# Side-chain substitutions in a helical minibinder against TsaE

This site on TsaE, a tRNA threonylcarbamoyladenosine biosynthesis protein from Pelagibacterium, poses a mixed chemical problem. Prolines and other nonpolar side chains lie along loops and strands beside a stretch rich in glutamate and aspartate, so one binder face must accommodate both hydrocarbon and charge.

Target sequence: MPIVFAPDEKATEAIGTTIAHHLLPGDVVTLEGDLGVGKSALARAIIRARLGDRDLEVPSPSFAIIQPYPGILHADLYRISEEAELDELGLLDDEAAILLVEWPQRAPSLFSRSGLRIGIAMAPDKDGRLITLETLGREAGDLVAALAPWQHQSPQ

Starting binder, 68 residues: SEYEKLVKTYERFLKFANRKLKETIDAKASGARPAADADAEIREARASLALNTRLHAQYFALWERELQ

The predicted pose of the binder on its target:
Amino acid sequence: MPIVFAPDEKATEAIGTTIAHHLLPGDVVTLEGDLGVGKSALARAIIRARLGDRDLEVPSPSFAIIQPYPGILHADLYRISEEAELDELGLLDDEAAILLVEWPQRAPSLFSRSGLRIGIAMAPDKDGRLITLETLGREAGDLVAALAPWQHQSPQ
Amino acid sequence: SEYEKLVKTYERFLKFANRKLKETIDAKASGARPAADADAEIREARASLALNTRLHAQYFALWERELQ
């Protein structure tokens, strides 16, 4: 699975736009990374690209837990007390909606769904971010090809 | 419709968020939570509820236009 490098926020936005174009209805997209690493910036890029609105306000769902959009549910599970609360919220009720989920470890059953698992970390030896992608329950070869301009190669 | 689904999702979310806010207010009043932590959470919850109430109204208006 690819590791891509985003030297700045503009690159993060371009990567997010590329990812958005390769998402399928019903995909679960998990976002993992430390606080402040850029998960929200990537989430915002994906949502804006999917909805075709570069200026869309994408508020943090940290207290709200879920922020609904047409065809997308953006969730931040940091404040979830237990996985059963997701049933109360109806997070999984719309099988066609893309679920974009921050702090997915609060709901480990999400990793059994079809979609993408995305990690974001500070690059260890230069400014920027390393973004890792793994497929969940489906192939994404076309996405891997589309991300080639940002593909990161570890030094030997 | 997509707007109908969205409106219903917002209504479920707002109900859940109001319940959590009430729980935090009650926990502060009973002393079960430190006041500073509870105050910060209440402030965040109220800001989130205000924004999402506005967004709910916007999607509701879009749904009403579909019905015309």

All structures and outcomes here are computed, and none is measured. Each round modifies the baseline, the best design so far, which is replaced only when a variant ranks above it.

## Round 1: p.Ala45Ile

Ala45, on binder helix 2, rests against target Phe63. Taken on its own, p.Ala45Ile is predicted to be binding-neutral. Isoleucine keeps that contact and binder Lys20 also reaches the ring, without evident benefit.

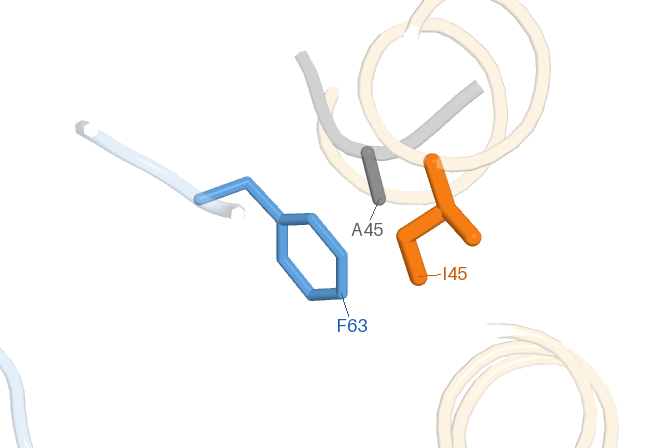
p.Ala45Ile beside target Phe63, with the old side chain gray, the new one orange and target residues blue. Each close-up shows one of several predicted models, with close polar atoms joined by dashes; the description keeps to bonds found in a majority of the models.

## Round 2: p.Arg12Tyr

Arg12, on binder helix 1, forms a salt bridge with target Asp93 and a hydrogen bond to the Leu89 backbone. The substitution reduces predicted affinity. The variant cannot be placed reliably, but losing a positive charge beside an acidic loop is a plausible cause.

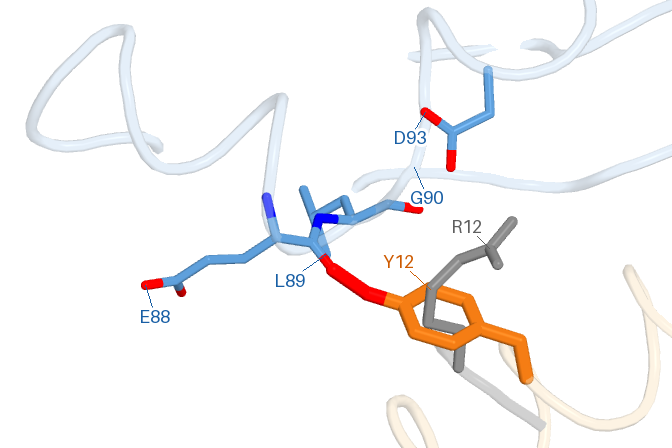
p.Arg12Tyr with target Glu88, Leu89, Gly90 and Asp93.

## Round 3: p.Tyr10Leu

Tyr10, on binder helix 1, lies against target Pro68 and hydrogen-bonds to its backbone and to Gln67. Computed binding after p.Tyr10Leu is essentially unchanged. Leucine retains only the Pro68 packing, suggesting that the hydrogen bonds add little.

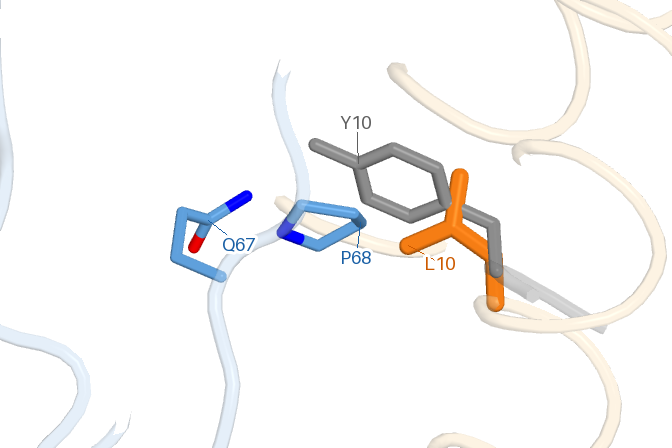
p.Tyr10Leu with target Gln67 and Pro68.

## Round 4: p.Glu41Leu

Glu41, on binder helix 2, only grazes target Phe63 and Arg79. With p.Glu41Leu, the binder is expected to bind about as tightly. Leucine remains equally peripheral, probably burying too little surface to matter.

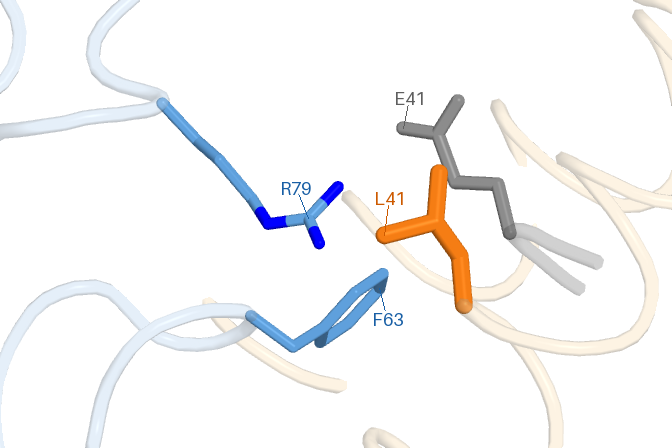
p.Glu41Leu with target Phe63 and Arg79.

## Round 5: p.Phe16Arg and p.Asn52Gln

Binder Phe16, on helix 1, sits among target Ile65, Glu85, Glu88 and Leu89, while binder Asn52, on helix 2, hydrogen-bonds to target Gln67. This variant is predicted to bind worse. No dependable pose emerges. Arginine may suit the nonpolar part of that patch poorly, but neither substitution is isolated.

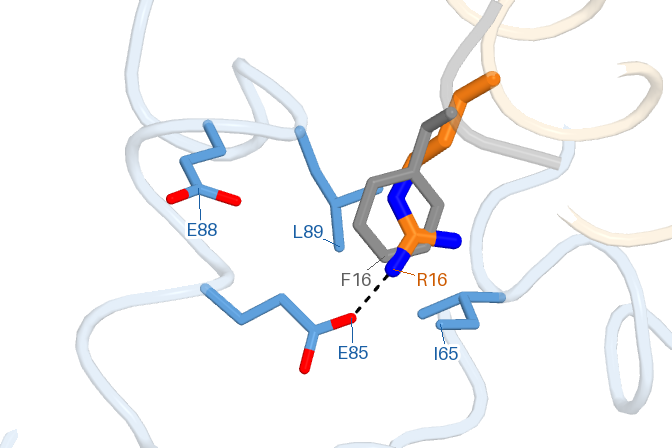
p.Phe16Arg with target Ile65, Glu85, Glu88 and Leu89.

## Round 6: p.Glu44Asp

Glu44, on binder helix 2, forms a salt bridge with target Arg79. Of the baseline and this variant, neither is the better predicted binder. The shorter aspartate makes no lasting target contact, so the bridge seems dispensable.

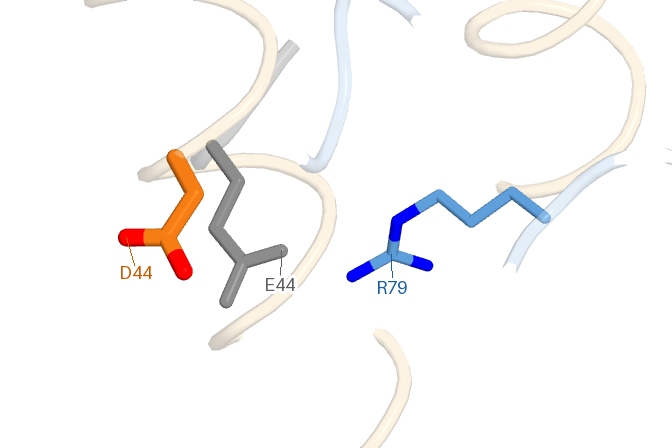
p.Glu44Asp with target Arg79.

## Round 7: p.Leu6Val

Leu6, on binder helix 1, contacts target Pro68, Tyr69 and Pro70. Taken on its own, p.Leu6Val strongly favors predicted binding and enters the baseline.

Valine keeps the same partners. Binder Glu2 and Tyr3 now reach target Pro70, and Glu2 hydrogen-bonds to the target Gly71 backbone, although binder Tyr10 loses its backbone bond to target Pro68. The shorter side chain probably lets the start of the helix settle closer.

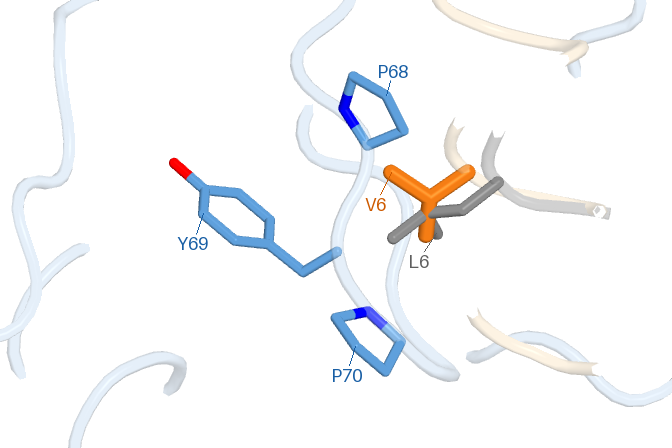
p.Leu6Val with target Pro68, Tyr69 and Pro70.

## Round 8: p.Tyr3Met and p.Phe16Val

On binder helix 1, Tyr3 touches target Pro70, and Phe16 spans target Ile65, Glu85, Glu88 and Leu89. Together the substitutions reduce predicted affinity. Methionine preserves the Pro70 contact, whereas valine reaches only Leu89. Lost coverage at position 16 is a likely cause, though methionine could contribute.

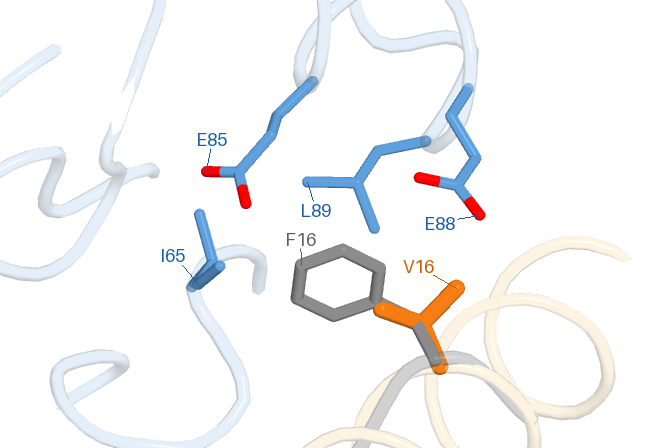
p.Phe16Val with target Ile65, Glu85, Glu88 and Leu89.

## Round 9: p.Ala45Ile

Binder Ala45 still faces target Phe63, now in a baseline containing Val6. Computed binding after p.Ala45Ile improves, and the substitution is carried forward.

Isoleucine meets the same ring, and binder Arg12 gains a hydrogen bond to the target Glu88 backbone. Because this substitution is neutral in round 1, its added nonpolar bulk may help only when the binder sits as it does with Val6.

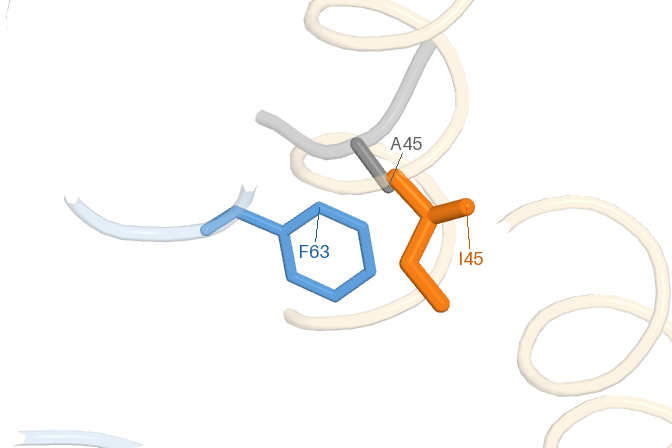
p.Ala45Ile with target Phe63.

## Round 10: p.Lys5His

Lys5, on binder helix 1, lies along target Asp94 and forms a salt bridge with it. With p.Lys5His, the binder is expected to bind less tightly. Histidine maintains contact without the bridge, and binder Glu2 loses its bond to target Gly71. A mostly uncharged ring is presumably a poorer partner for aspartate.

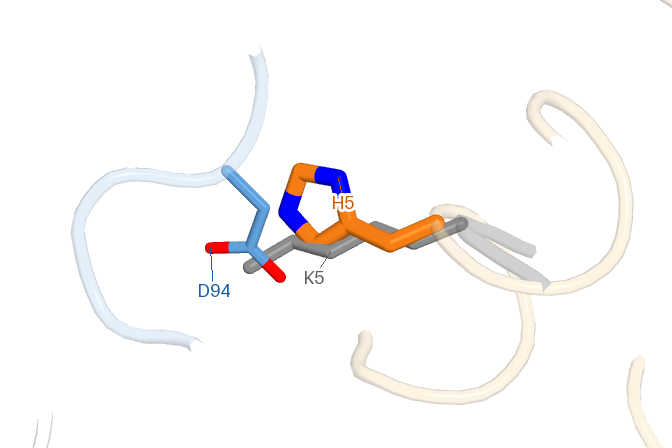
p.Lys5His with target Asp94.

## Round 11: p.Leu55Glu

Leu55, on binder helix 2, lightly brushes target Glu57, Pro59 and Gln67. This variant is predicted to bind far worse.

The binder shifts, leaving glutamate marginally near target Ala64 and Gln67. New contacts form elsewhere, but binder Glu2 and Tyr3 lose their respective holds on target Gly71 and Pro70. Repulsion from target Glu57, or the cost of partly burying a charge, may drive the movement.

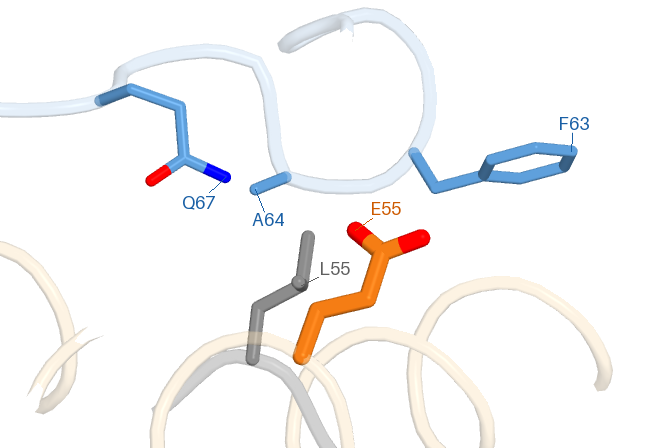
p.Leu55Glu with target Phe63, Ala64 and Gln67, the old binder overlaid on the new pose.

## Round 12: p.Arg12Phe

Binder Arg12 now bridges to target Asp93, hydrogen-bonds to the Asp87 and Glu88 backbones, and lies across Leu89 and Gly90. Of the two designs, the better predicted binder is the baseline. Phenylalanine retains only the Leu89 contact, consistent with its lack of charge and hydrogen-bond donors.

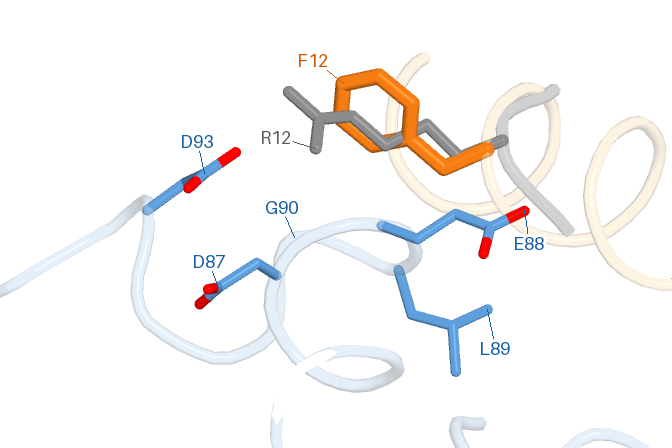
p.Arg12Phe with target Asp87, Glu88, Leu89, Gly90 and Asp93.

## Round 13: p.Glu44Gln

Binder Glu44 touches target Phe63 and pairs with Arg79. Taken on its own, p.Glu44Gln is modelled as binding-neutral. Glutamine stays against the ring without the salt bridge, again suggesting that this ion pair contributes little.

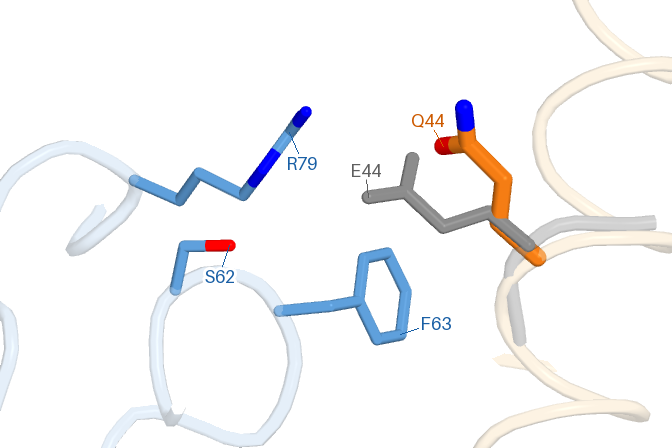
p.Glu44Gln with target Ser62, Phe63 and Arg79.

## Round 14: p.Arg12Trp

Binder Arg12 engages target Asp93 and the stretch from Asp87 to Gly90. The p.Arg12Trp substitution reduces computed affinity. Tryptophan touches Leu89 and bonds to the Glu88 backbone but forms no salt bridge, and binder Phe16 loses contact with target Glu85, Glu88 and Leu89. The bulky ring may disturb its neighbor as well as removing the charge.

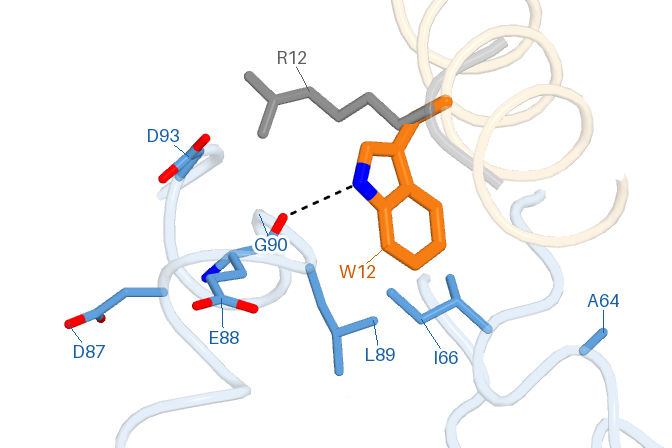
p.Arg12Trp with target residues including Asp87, Glu88, Leu89 and Asp93.

## Round 15: p.Tyr10Met and p.Tyr59Trp

Binder Tyr10 contacts target Gln67 and Pro68, and binder Tyr59, on helix 2, leans on target Pro70. Predicted binding after both substitutions is about the same. The proline contacts survive, while the Gln67 hydrogen bond disappears and binder Arg12 stops resting on target Leu89 and Gly90. Nonpolar cover for the prolines may be sufficient here.

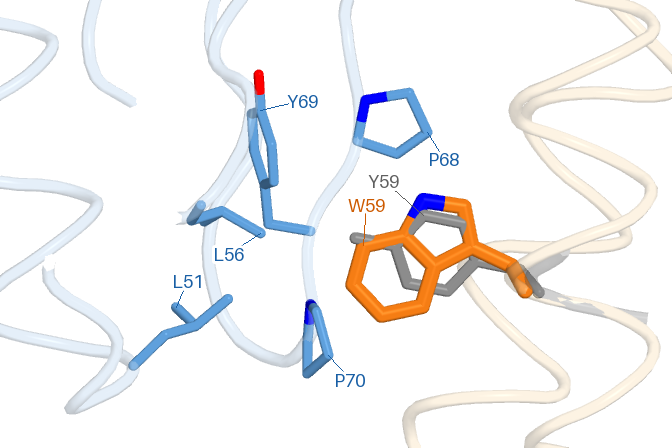
p.Tyr59Trp with target residues including Pro68, Tyr69 and Pro70.

## Round 16: p.Phe13Ile and p.Leu55Asn

Binder Phe13, on helix 1, contacts target Phe63, Ala64 and Leu89, while binder Leu55 skims target Glu57, Pro59 and Gln67. With both substitutions, the binder is expected to bind about as tightly.

Isoleucine meets target Ala64 and Pro68, and asparagine scarcely reaches Gln67. Binder Lys20 gains a hydrogen bond to target Ser81, but binder Asn52 and Arg54 lose their respective links to target Gln67 and Glu57. Gains and losses may cancel.

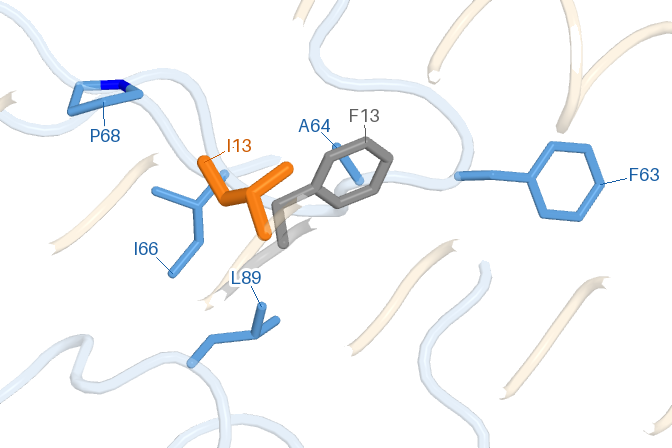
p.Phe13Ile with target Phe63, Ala64, Ile66, Pro68 and Leu89.

## Round 17: p.Arg19His and p.Arg54Lys

Binder Arg19, on helix 1, and Arg54, on helix 2, form salt bridges with target Glu88 and Glu57, respectively. This variant is predicted to bind far worse.

Histidine finds no stable partner, and lysine hardly reaches Glu57. Binder Arg12 and Phe16 also lose contacts around target Glu88. Arginine's charge and reach probably matter, although the loss cannot be assigned to either substitution alone.

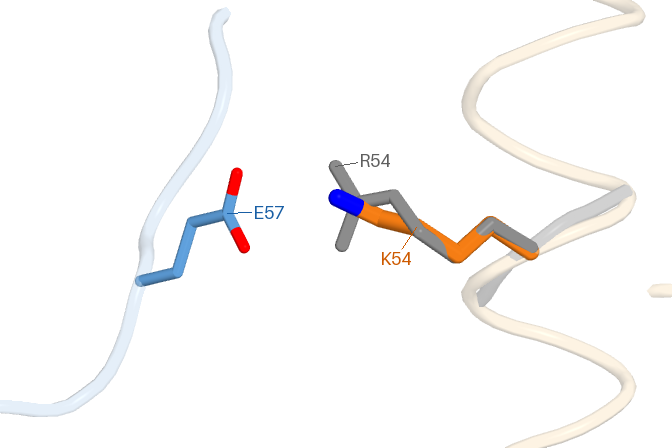
p.Arg54Lys with target Glu57.

## Round 18: p.Leu51Val

Leu51, on binder helix 2, sits against target Pro59. Neither the baseline nor the variant is the better predicted binder. Valine keeps the contact and binder Leu55 joins it, perhaps compensating for the smaller side chain.

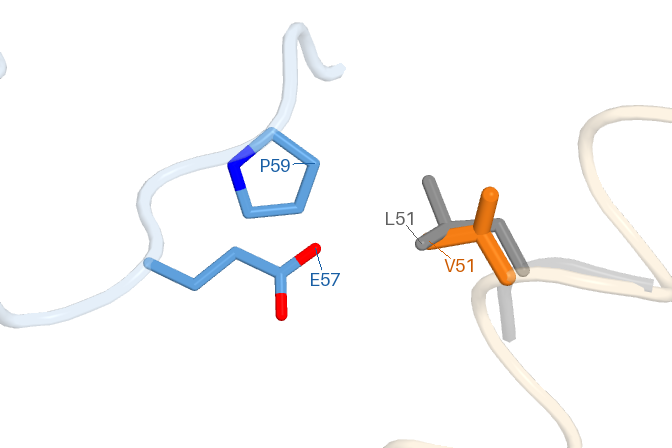
p.Leu51Val with target Glu57 and Pro59.

## Round 19: p.Phe13Ile and p.Ala17Leu

On binder helix 1, Phe13 covers target Phe63, Ala64 and Leu89, while Ala17, a turn along, only just reaches Phe63. Taken together, the substitutions strongly favor predicted binding, and both are kept.

Isoleucine settles onto target Ile66 and Pro68, and leucine takes over Phe63 and Ala64. Binder Arg19 gains a salt bridge with target Glu85, and binder Lys20 a hydrogen bond to target Ser81. Two aliphatic side chains may follow this surface better than a ring and a methyl group. Round 16 hints that Leu17 matters, but neither substitution is tested alone.

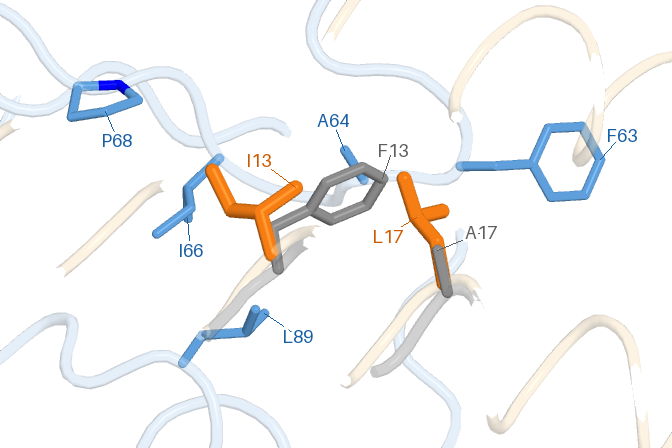
p.Phe13Ile and p.Ala17Leu with target Phe63, Ala64, Ile66, Pro68 and Leu89.

## The design with p.Leu6Val, p.Phe13Ile, p.Ala17Leu and p.Ala45Ile

The best design of the series ranks far above the start, and its interface is predicted with confidence.

Final sequence: SEYEKVVKTYERILKFLNRKLKETIDAKASGARPAADADAEIREIRASLALNTRLHAQYFALWERELQ

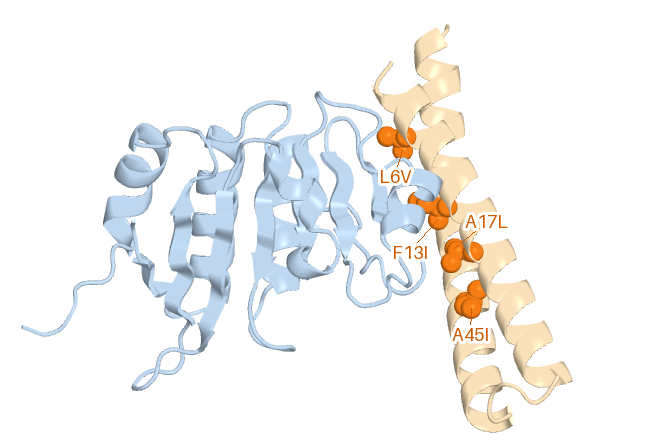
The whole final complex, with the target pale blue, the binder pale orange and side chains that differ from the start as orange spheres.

## What this target wants from a binder

Along the target surface from Phe63 to Pro70, the predictions favor nonpolar binder side chains of matched size: compact valine at 6, isoleucine at 13 paired with leucine at 17, and isoleucine at 45 once Val6 is present. Binder Phe16 seems worth retaining against target Ile65 and Leu89, though it is only replaced alongside other changes.

Facing the target's acidic residues, the predictions favor long, positively charged side chains. The clearest cases are binder Lys5 at target Asp94 and binder Arg12 at target Asp93 and the nearby backbone, with joint support for binder Arg19 and Arg54. Binder positions 10, 41, 44, 51 and 59 tolerate the replacements tried.

The predictions argue against aromatics at binder position 12, histidine at 5 and histidine at 19 combined with lysine at 54. They also argue strongly against glutamate at 55, even though the leucine there makes little contact.